The surface covered by this binder was made of helical segments and an adjoining loop, where aromatic and aliphatic side chains lay among polar and charged ones. It belonged to a putative site-specific DNA endonuclease, and the binder was a nanobody (VHH) of 121 residues. All structures and binding effects described here were predicted by computation, and none was measured.

Target sequence: MNLNAQWIVGFVDGEGCFHIEMNPQPSMKMKCQILCSFVITQHIRDIQLLHAIKDYFGCGVVRRDKENIYCYRVRSFQHLRTIIIPFFEKHELKTKKHVDFLKFRKVILMMEKKLHLEKEGFERIQQIVLAGRKSNSKEFHENSGLDNKVDVSEERK

Starting nanobody: DVQLQESGGGSVQAGGSLTLSCTASGLGVSRNVMGWYRQAPGKERELIATITANGLTFYKDSVQGRFIITRDNTGDNTKSTVTLQMNRLKPEDTAVYYCNTIHPDSDRQTWGQGTRVTVSS

The predicted pose of the binder on its target:
Amino acid sequence: MNLNAQWIVGFVDGEGCFHIEMNPQPSMKMKCQILCSFVITQHIRDIQLLHAIKDYFGCGVVRRDKENIYCYRVRSFQHLRTIIIPFFEKHELKTKKHVDFLKFRKVILMMEKKLHLEKEGFERIQQIVLAGRKSNSKEFHENSGLDNKVDVSEERK
Amino acid sequence: DVQLQESGGGSVQAGGSLTLSCTASGLGVSRNVMGWYRQAPGKERELIATITANGLTFYKDSVQGRFIITRDNTGDNTKSTVTLQMNRLKPEDTAVYYCNTIHPDSDRQTWGQGTRVTVSS
């Protein structure tokens, strides 16, 4: 399956999620790990589309989420910063998903500058995450992406 | 496991050019995202360019338009060669340059040993 940028933008406007998770992590200075991920979830009948999206971006994985539900997921900070962010900077989303992207982008850029390792920067990220939850009035499970599932940050090279 | 070897570093006058090469070997390495980082004396290591298996590139602003990353995945899925063409070099580009790859499913990075680039004014 050969996808193009315009199709990807339209599909992500409808089906894409820009997640920011904050989980307790006692070993970190802020006692919390911030994990950013780009996720597309589909029924297994459409799993070939997830693989095509993975091939298009050249990064990420296709994994089972639950029973007949699979996801395409990018969690690598480097891949988010160098592949996902620049793609949607160049090929802008058209719906409120663009607002979600801009908040996601802001957090990624702040983390690149290591601002999340200091109290003020960490608190600004918390406010961005909370504002995203507040602005999504029907955000019942988009907010559950804030259920504190966190992965190890790649920043610690 | 993936192994990376950089080459092509050296000394050059400002305005000159150098070509760095990274030979990557390992199971499935032809599908990994490949990148170049650099570390100037007294500075933190910084990402400067990446390339995906299908040729999508990223450049840090400070090198965009001057540096060109390319990749050759022809043939064997266990090998990949990544090239960084560095043009119009400046003294600020003086650093040790590292080839890097990240497995698509994890945040673990693999690094080469580095190759030194010195740009004199």
């Amino acid at each position: 399956m050969n996808l193009n940028a315009q199709w990807i933008v339209g599909f992500v406007d409808g089906e894409g999620c820009f997640h920011i998770e904050m989980n307790p992590q006692p070993s970190m200075k802020m006692k919390c790990q911030i994990l950013c991920s780009f996720v597309i979830t589909q029924h297994i009948r459409d799993i070939q589309l997830l693989h095509a999206i993975k091939d298009y971006f050249g990064c990420g994985v296709v994994r089972r989420d639950k029973e007949n539900i699979y996801c395409y997921r990018v969690r690598s900070f480097q891949h988010l910063r160098t592949i996902i962010i620049p793609f949607f900077e160049k090929h802008e989303l058209k719906t409120k998903k663009h607002v979600d992207f801009l908040k996601f982008r802001k957090v990624i850029l702040m983390m690149e500058k290591k601002l999340h390792l200091e109290k003020e920067g960490f608190e600004r990220i918390q406010q961005i995450v909370l504002a995203g939850r507040k602005s999504n009035s029907k955000e019942f499970h988009e907010n559950s992406g804030l259920d504190n599932k966190v992965d190890v940050s790649e920043e610690r090279k | 496991d993936v192994q990376l070897q950089e080459s092509g570093g050296g000394s050059v006058q400002a305005g000159g050019s150098l070509t760095l090469s990274c030979t990557a070997s390992g199971l499935g390495v032809s599908r990994n995202v490949m990148g170049w980082y650099r570390q100037a004396p007294g500075k933190e290591r910084e990402l400067i360019a990446t390339i995906t298996a299908n040729g999508l590139t990223f450049y840090k602003d400070s090198v965009q338009g001057r540096f060109i990353i390319t990749r050759d995945n022809t043939g064997d899925n266990t090998k990949s060669t990544v090239t960084l063409q560095m043009n119009r070099l400046k003294p600020e580009d003086t650093a040790v340059y590292y080839c890097n790859t990240i497995h698509p499913d994890s945040d673990r990075q693999t690094w080469g040993q580095g190759t030194r680039v010195t740009v004199s004014s």

Residues were numbered sequentially along each chain, not by an antibody scheme. At the start, the binder's CDR2 placed Thr50 against target Thr82, Thr52 against Ile83, and Phe58 across Arg81, Thr82 and Pro86. Binder Val33 and Ile102 met target His79, while binder Tyr37 and Asn100 hydrogen-bonded to target Gln78. Each design made a single change to the reference, meaning the best nanobody so far.

The first design carried p.Leu56Ile in CDR2 and came out ahead of the starting nanobody in the prediction. Leucine had only grazed target Phe57 and Ile83, whereas isoleucine settled against Phe57. The two side chains are equal in size, so branching nearer the backbone probably gave a better fit to the aromatic ring. This design became the reference.

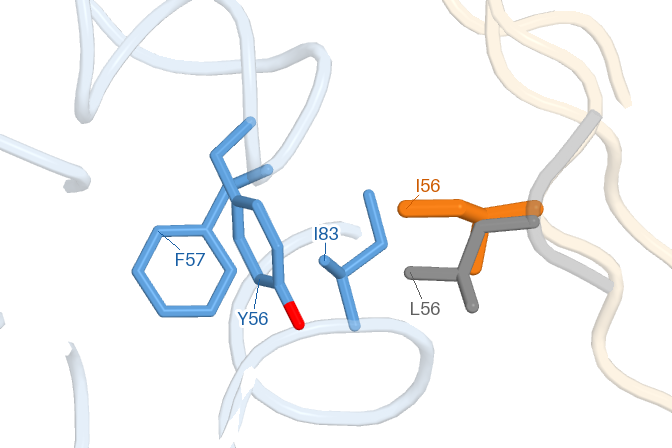
Binder change p.Leu56Ile, with the old side chain in gray, the new one in orange, and target Tyr56, Phe57 and Ile83 in blue. Throughout, dashed lines are the polar contacts of just the one model drawn; the discussion ignores those that don't recur across predictions.

In CDR3, p.Asn100Pro was expected to reduce affinity sharply. The hydrogen bond to target Gln78 disappeared, proline found no lasting contact, and binder Ile56 lost its hold on target Phe57. Proline restricts the backbone and lacks an amide hydrogen, so the damage may have extended well beyond the missing bond. Asn100 was retained.

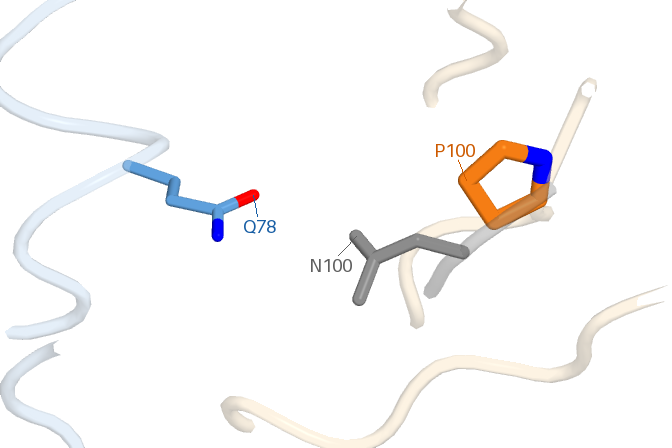
Binder change p.Asn100Pro beside target Gln78.

The change p.Ile56Ser was computed to be roughly neutral. Serine gave up the contact with target Phe57 and formed no stable replacement. That contact alone therefore could not explain isoleucine's earlier advantage over leucine, and the position seemed to bear little load in this pose. The reference kept Ile56.

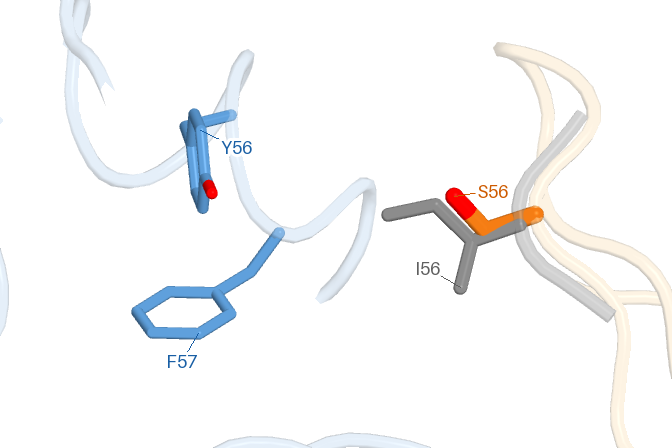
Binder change p.Ile56Ser with target Tyr56 and Phe57.

A design with p.Val33Phe in CDR1 came out far behind in the prediction. Valine had rested against target His79 and Ile83, but with phenylalanine the binder could not be placed reliably. A likely reading was that a space suited to a small branched residue could not take an aromatic ring. The change was dropped.

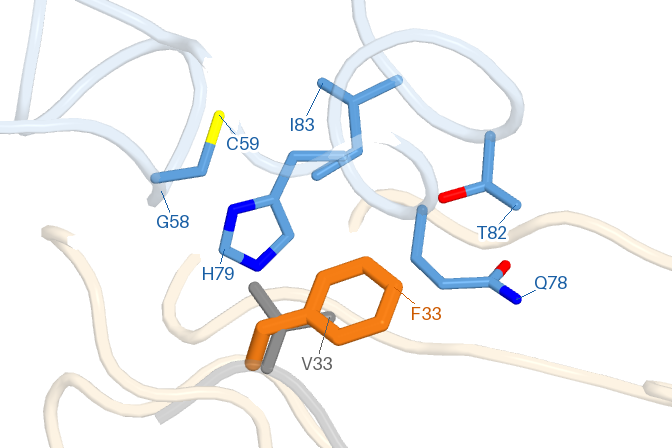
Binder change p.Val33Phe among target Gly58, Cys59, Gln78, His79, Thr82 and Ile83.

In CDR2, p.Phe58Leu was computed to be strongly unfavorable. The phenyl ring had spanned target Arg81, Thr82 and Pro86, and the leucine variant had no dependable binding pose. Leucine is also hydrophobic, but it lacks the broad, flat face that this stretch of helix appeared to need. Phe58 stayed.

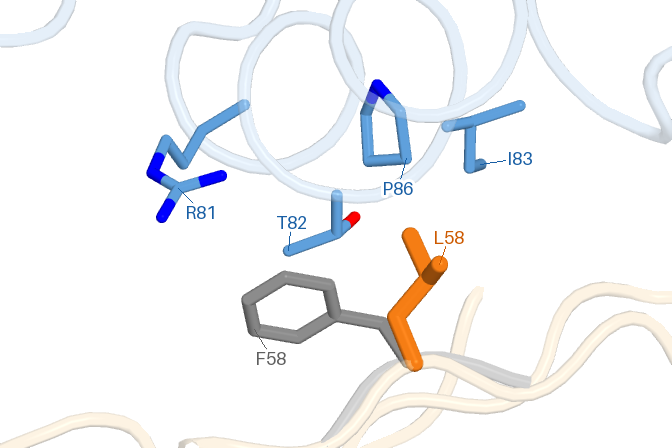
Binder change p.Phe58Leu, laid onto the earlier design's pose, with target Arg81, Thr82, Ile83 and Pro86.

Also in CDR2, p.Asn54Tyr was expected to enhance affinity. Asparagine had hydrogen-bonded to the backbone of target Asp55 and Tyr56. Tyrosine, which offers both a polar group and a ring, hydrogen-bonded to Asp55 and lay against Tyr56.

The whole binder also shifted. Its Arg31 gained a salt bridge to target Asp55, and its Ile56 now reached target Tyr56 and Ile83. In exchange, binder Val33 left target His79, and binder Asn100 and Ile102 lost their hydrogen bond and packing, respectively, with target Gln78. The benefit may have come as much from this new seating as from the ring itself. The design became the reference, carrying Tyr54 and Ile56.

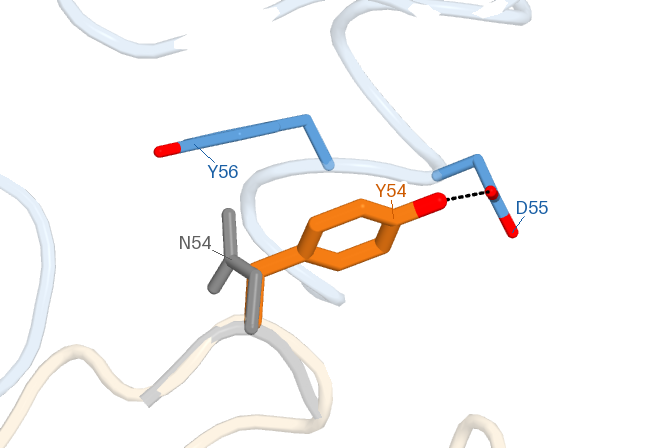
Binder change p.Asn54Tyr with target Asp55 and Tyr56, the old binder laid onto the new pose.

Against this reference, p.Phe58Ile was expected to hurt badly. The ring had still covered target Arg81, Thr82 and Pro86, and without it the binder's placement again became uncertain. Since both leucine and isoleucine fell short, the size and flatness of phenylalanine probably mattered more than hydrophobicity alone. The reference was unchanged.

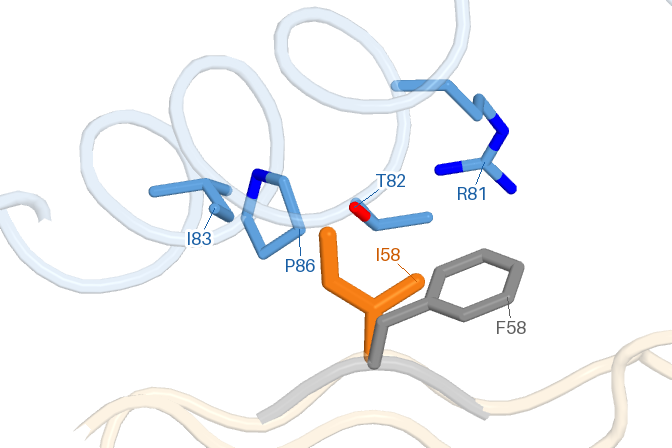
Binder change p.Phe58Ile, superimposed on the earlier design's pose, with target Arg81, Thr82, Ile83 and Pro86.

The CDR3 change p.Asp107Gln came out about level with the reference in the prediction. Aspartate had only brushed target His79, while the longer, uncharged glutamine formed a hydrogen bond to it. An exposed hydrogen bond often gains little because it replaces bonds to water, which may have been the case here. The change was not carried forward.

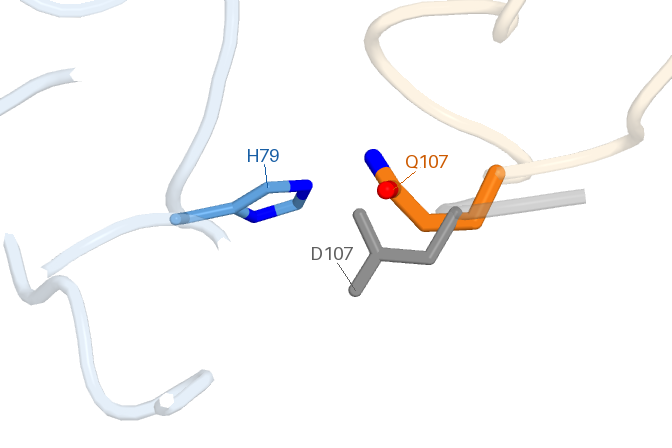
Binder change p.Asp107Gln next to target His79.

At the same position, p.Asp107Leu was computed to be highly unfavorable. No trustworthy pose emerged, and losing aspartate's marginal contact with target His79 did not explain so large an effect. Given the tolerance for glutamine, the position seemed to need polarity more than charge, perhaps to maintain the shape or solvation of the loop. Asp107 remained.

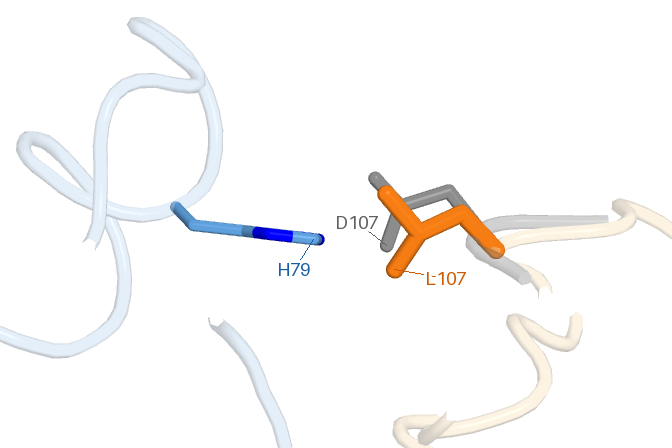
Binder change p.Asp107Leu next to target His79.

Back in CDR2, p.Ile56Ala was expected to reduce affinity greatly. By now isoleucine was nestled among target Tyr56, Phe57, Ile83 and Phe87, and alanine kept none of these contacts. The binder moved, losing the salt bridges from its Arg31 to target Asp55 and from its Asp105 to target Lys54. Its Tyr54 traded packing on target Tyr56 for Asp55, and renewed contacts of binder Thr50 with target Thr82 and binder Ile102 with target Gln78 did not compensate.

Serine had been tolerated here, but that was before Tyr54 reseated the binder. The shift had apparently turned a peripheral residue into a hydrophobic anchor, showing how tolerance at a position can depend on the pose. Ile56 was kept.

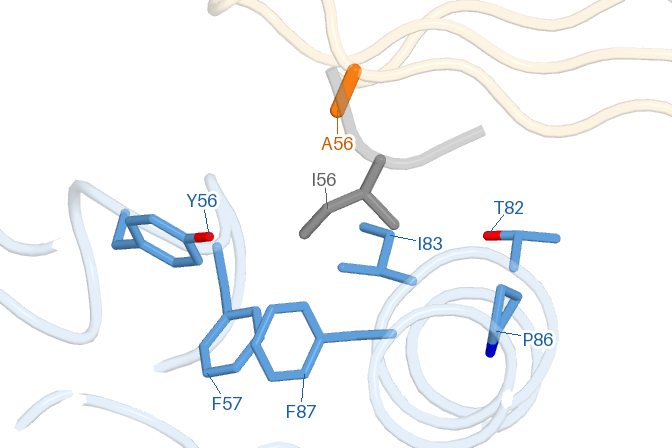
Binder change p.Ile56Ala among target Tyr56, Phe57, Thr82, Ile83, Pro86 and Phe87.

With p.Tyr54Gly, the design fell far behind in the prediction. Glycine replaced neither the hydrogen bond to target Asp55 nor the contact with target Tyr56. As the pose changed, binder Arg31 lost its salt bridge and binder Ile56 parted from target Tyr56 and Phe57. Binder Val33, Thr50 and Ile102 regained their starting contacts with target His79, Thr82 and Gln78, respectively. This partial return suggested that tyrosine held the newer pose in place, and it was retained.

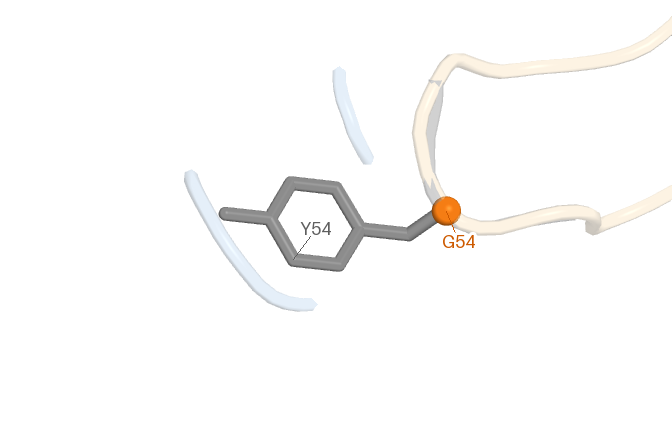
Binder change p.Tyr54Gly, the old binder laid onto the new pose, with no target residue close enough to be drawn.

The CDR2 change p.Thr57Phe was expected to leave affinity about the same. Both threonine and phenylalanine merely skimmed target Thr82 and Pro86. Although it sat between binder Ile56 and Phe58, this side chain probably pointed away from the interface, where extra bulk had little to meet. The reference kept Thr57.

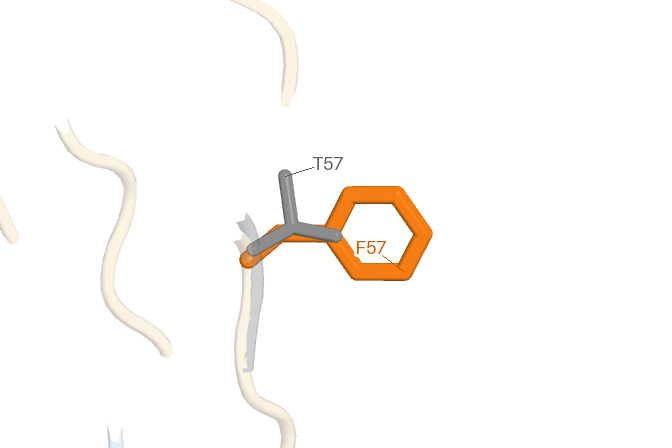
Binder change p.Thr57Phe, with no target residue near enough to be shown.

In the same loop, p.Thr52Met was expected to hurt severely. Threonine had sat against target Ile83, and the methionine variant could not be positioned with confidence. Methionine is chemically a reasonable partner for isoleucine, so its greater length was the more plausible problem. The change was discarded.

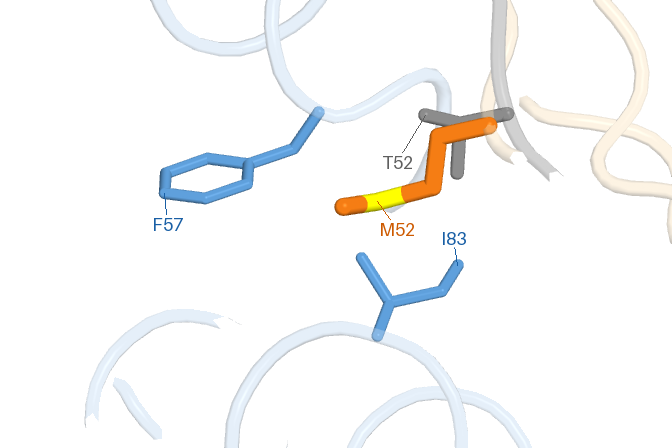
Binder change p.Thr52Met with target Phe57 and Ile83.

Another change at that position, p.Thr52Arg, came out far behind in the prediction. Threonine's contact with target Ile83 again gave way to an unreliable pose. Arginine would have brought a charge to a nonpolar spot, but the feature it shared with methionine was length, which pointed to a lack of room. Thr52 stayed.

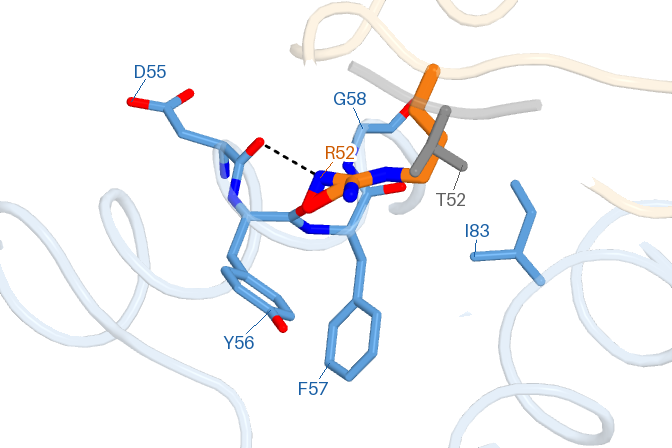
Binder change p.Thr52Arg with target Asp55, Tyr56, Phe57, Gly58 and Ile83.

The change p.Tyr54Met was computed to be very unfavorable. Methionine preserved the contact with target Tyr56 but not the hydrogen bond to target Asp55. The pose shifted, and the salt bridge from binder Arg31 to Asp55 was lost, as it had been with glycine. Nonpolar contact alone thus seemed insufficient here, and Tyr54 remained in the reference.

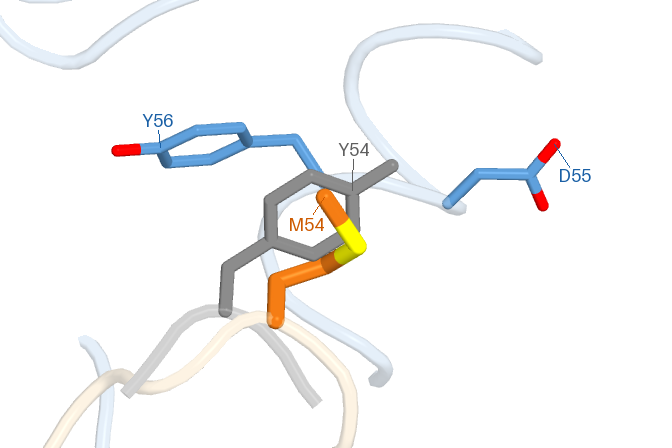
Binder change p.Tyr54Met beside target Asp55 and Tyr56.

In CDR3, p.Ile102Tyr was expected to help. Since the reseating, isoleucine had been only in glancing contact with target Gln78 and His79, whereas tyrosine lay against target Cys59 and His79. The longer aromatic side chain probably filled a gap between the target's loop and helix. This design became the reference, adding Tyr102 to Tyr54 and Ile56.

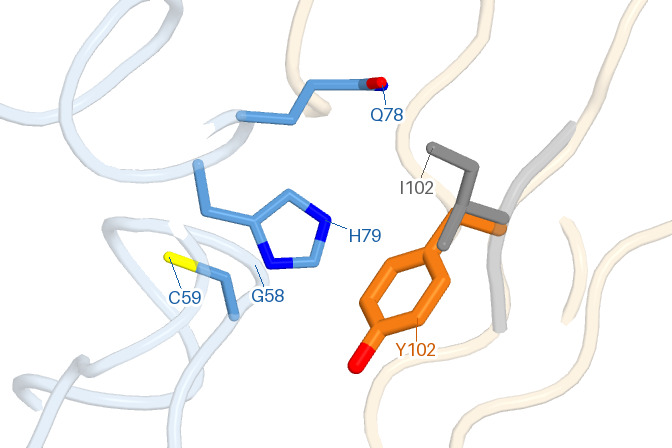
Binder change p.Ile102Tyr with target Gly58, Cys59, Gln78 and His79.

Further along CDR3, p.Pro104Ala made no appreciable difference in the prediction. Proline had rested on target Gly58, and alanine rested on the neighboring Cys59. One small contact apparently stood in for another, with no sign that the loop depended on proline's rigidity. Pro104 was kept.

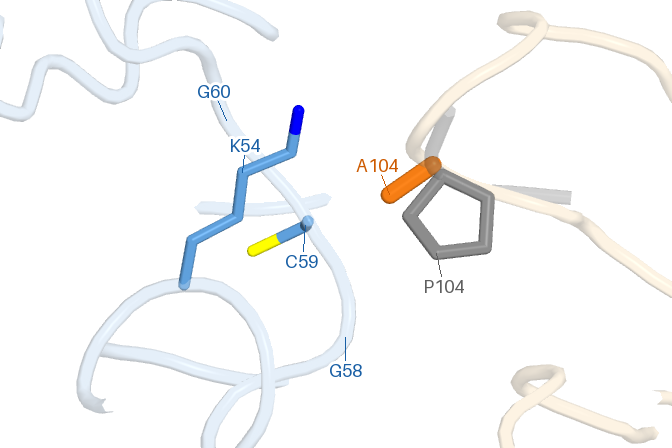
Binder change p.Pro104Ala with target Lys54, Gly58, Cys59 and Gly60.

The best design overall combined p.Leu56Ile, p.Asn54Tyr and p.Ile102Tyr. It came out far ahead of the starting nanobody in the prediction, and its interface was modelled with confidence.

Final nanobody: DVQLQESGGGSVQAGGSLTLSCTASGLGVSRNVMGWYRQAPGKERELIATITAYGITFYKDSVQGRFIITRDNTGDNTKSTVTLQMNRLKPEDTAVYYCNTYHPDSDRQTWGQGTRVTVSS

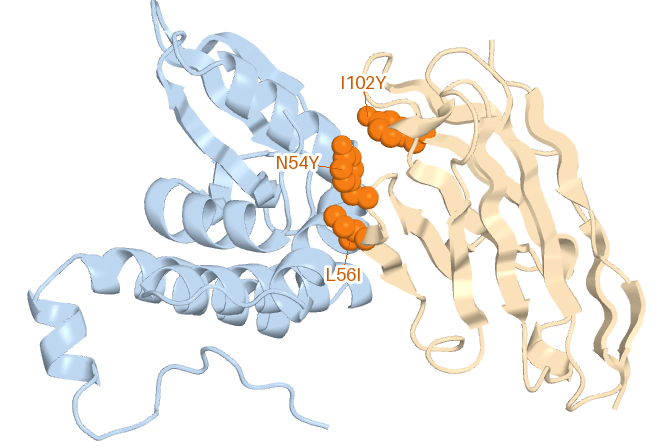
The whole final complex, with the target in pale blue, the binder in pale orange, and the side chains that differ from the start as orange spheres.

Against this target, the predictions favored an interface carried largely by CDR2. Binder position 58 called for a broad aromatic ring over target Arg81, Thr82 and Pro86. Position 56, in the final pose, called for a branched hydrophobic residue among target Tyr56, Phe57, Ile83 and Phe87. Position 54 did best with tyrosine, able both to pack and to hydrogen-bond; in the final model it lay against target Tyr56 and bonded to target Asn2. In CDR3, tyrosine at position 102 was favored for reaching target Cys59 and His79. Around this core, salt bridges joined binder Arg31 to target Asp55 and binder Asp105 to target Lys54, and framework Tyr37 and Leu47 met target Gln78, though none of these was tested by a change of its own.

The predictions also favored compact side chains at binder positions 33 and 52, both facing target Ile83, and a polar one at 107. The changes tried at 57 and 104 mattered little. The things to avoid, by these predictions, were long or bulky residues at 33 and 52, aliphatic substitutes at 58, loss of the tyrosine at 54, shortening 56 once it was engaged, proline at 100, and leucine at 107.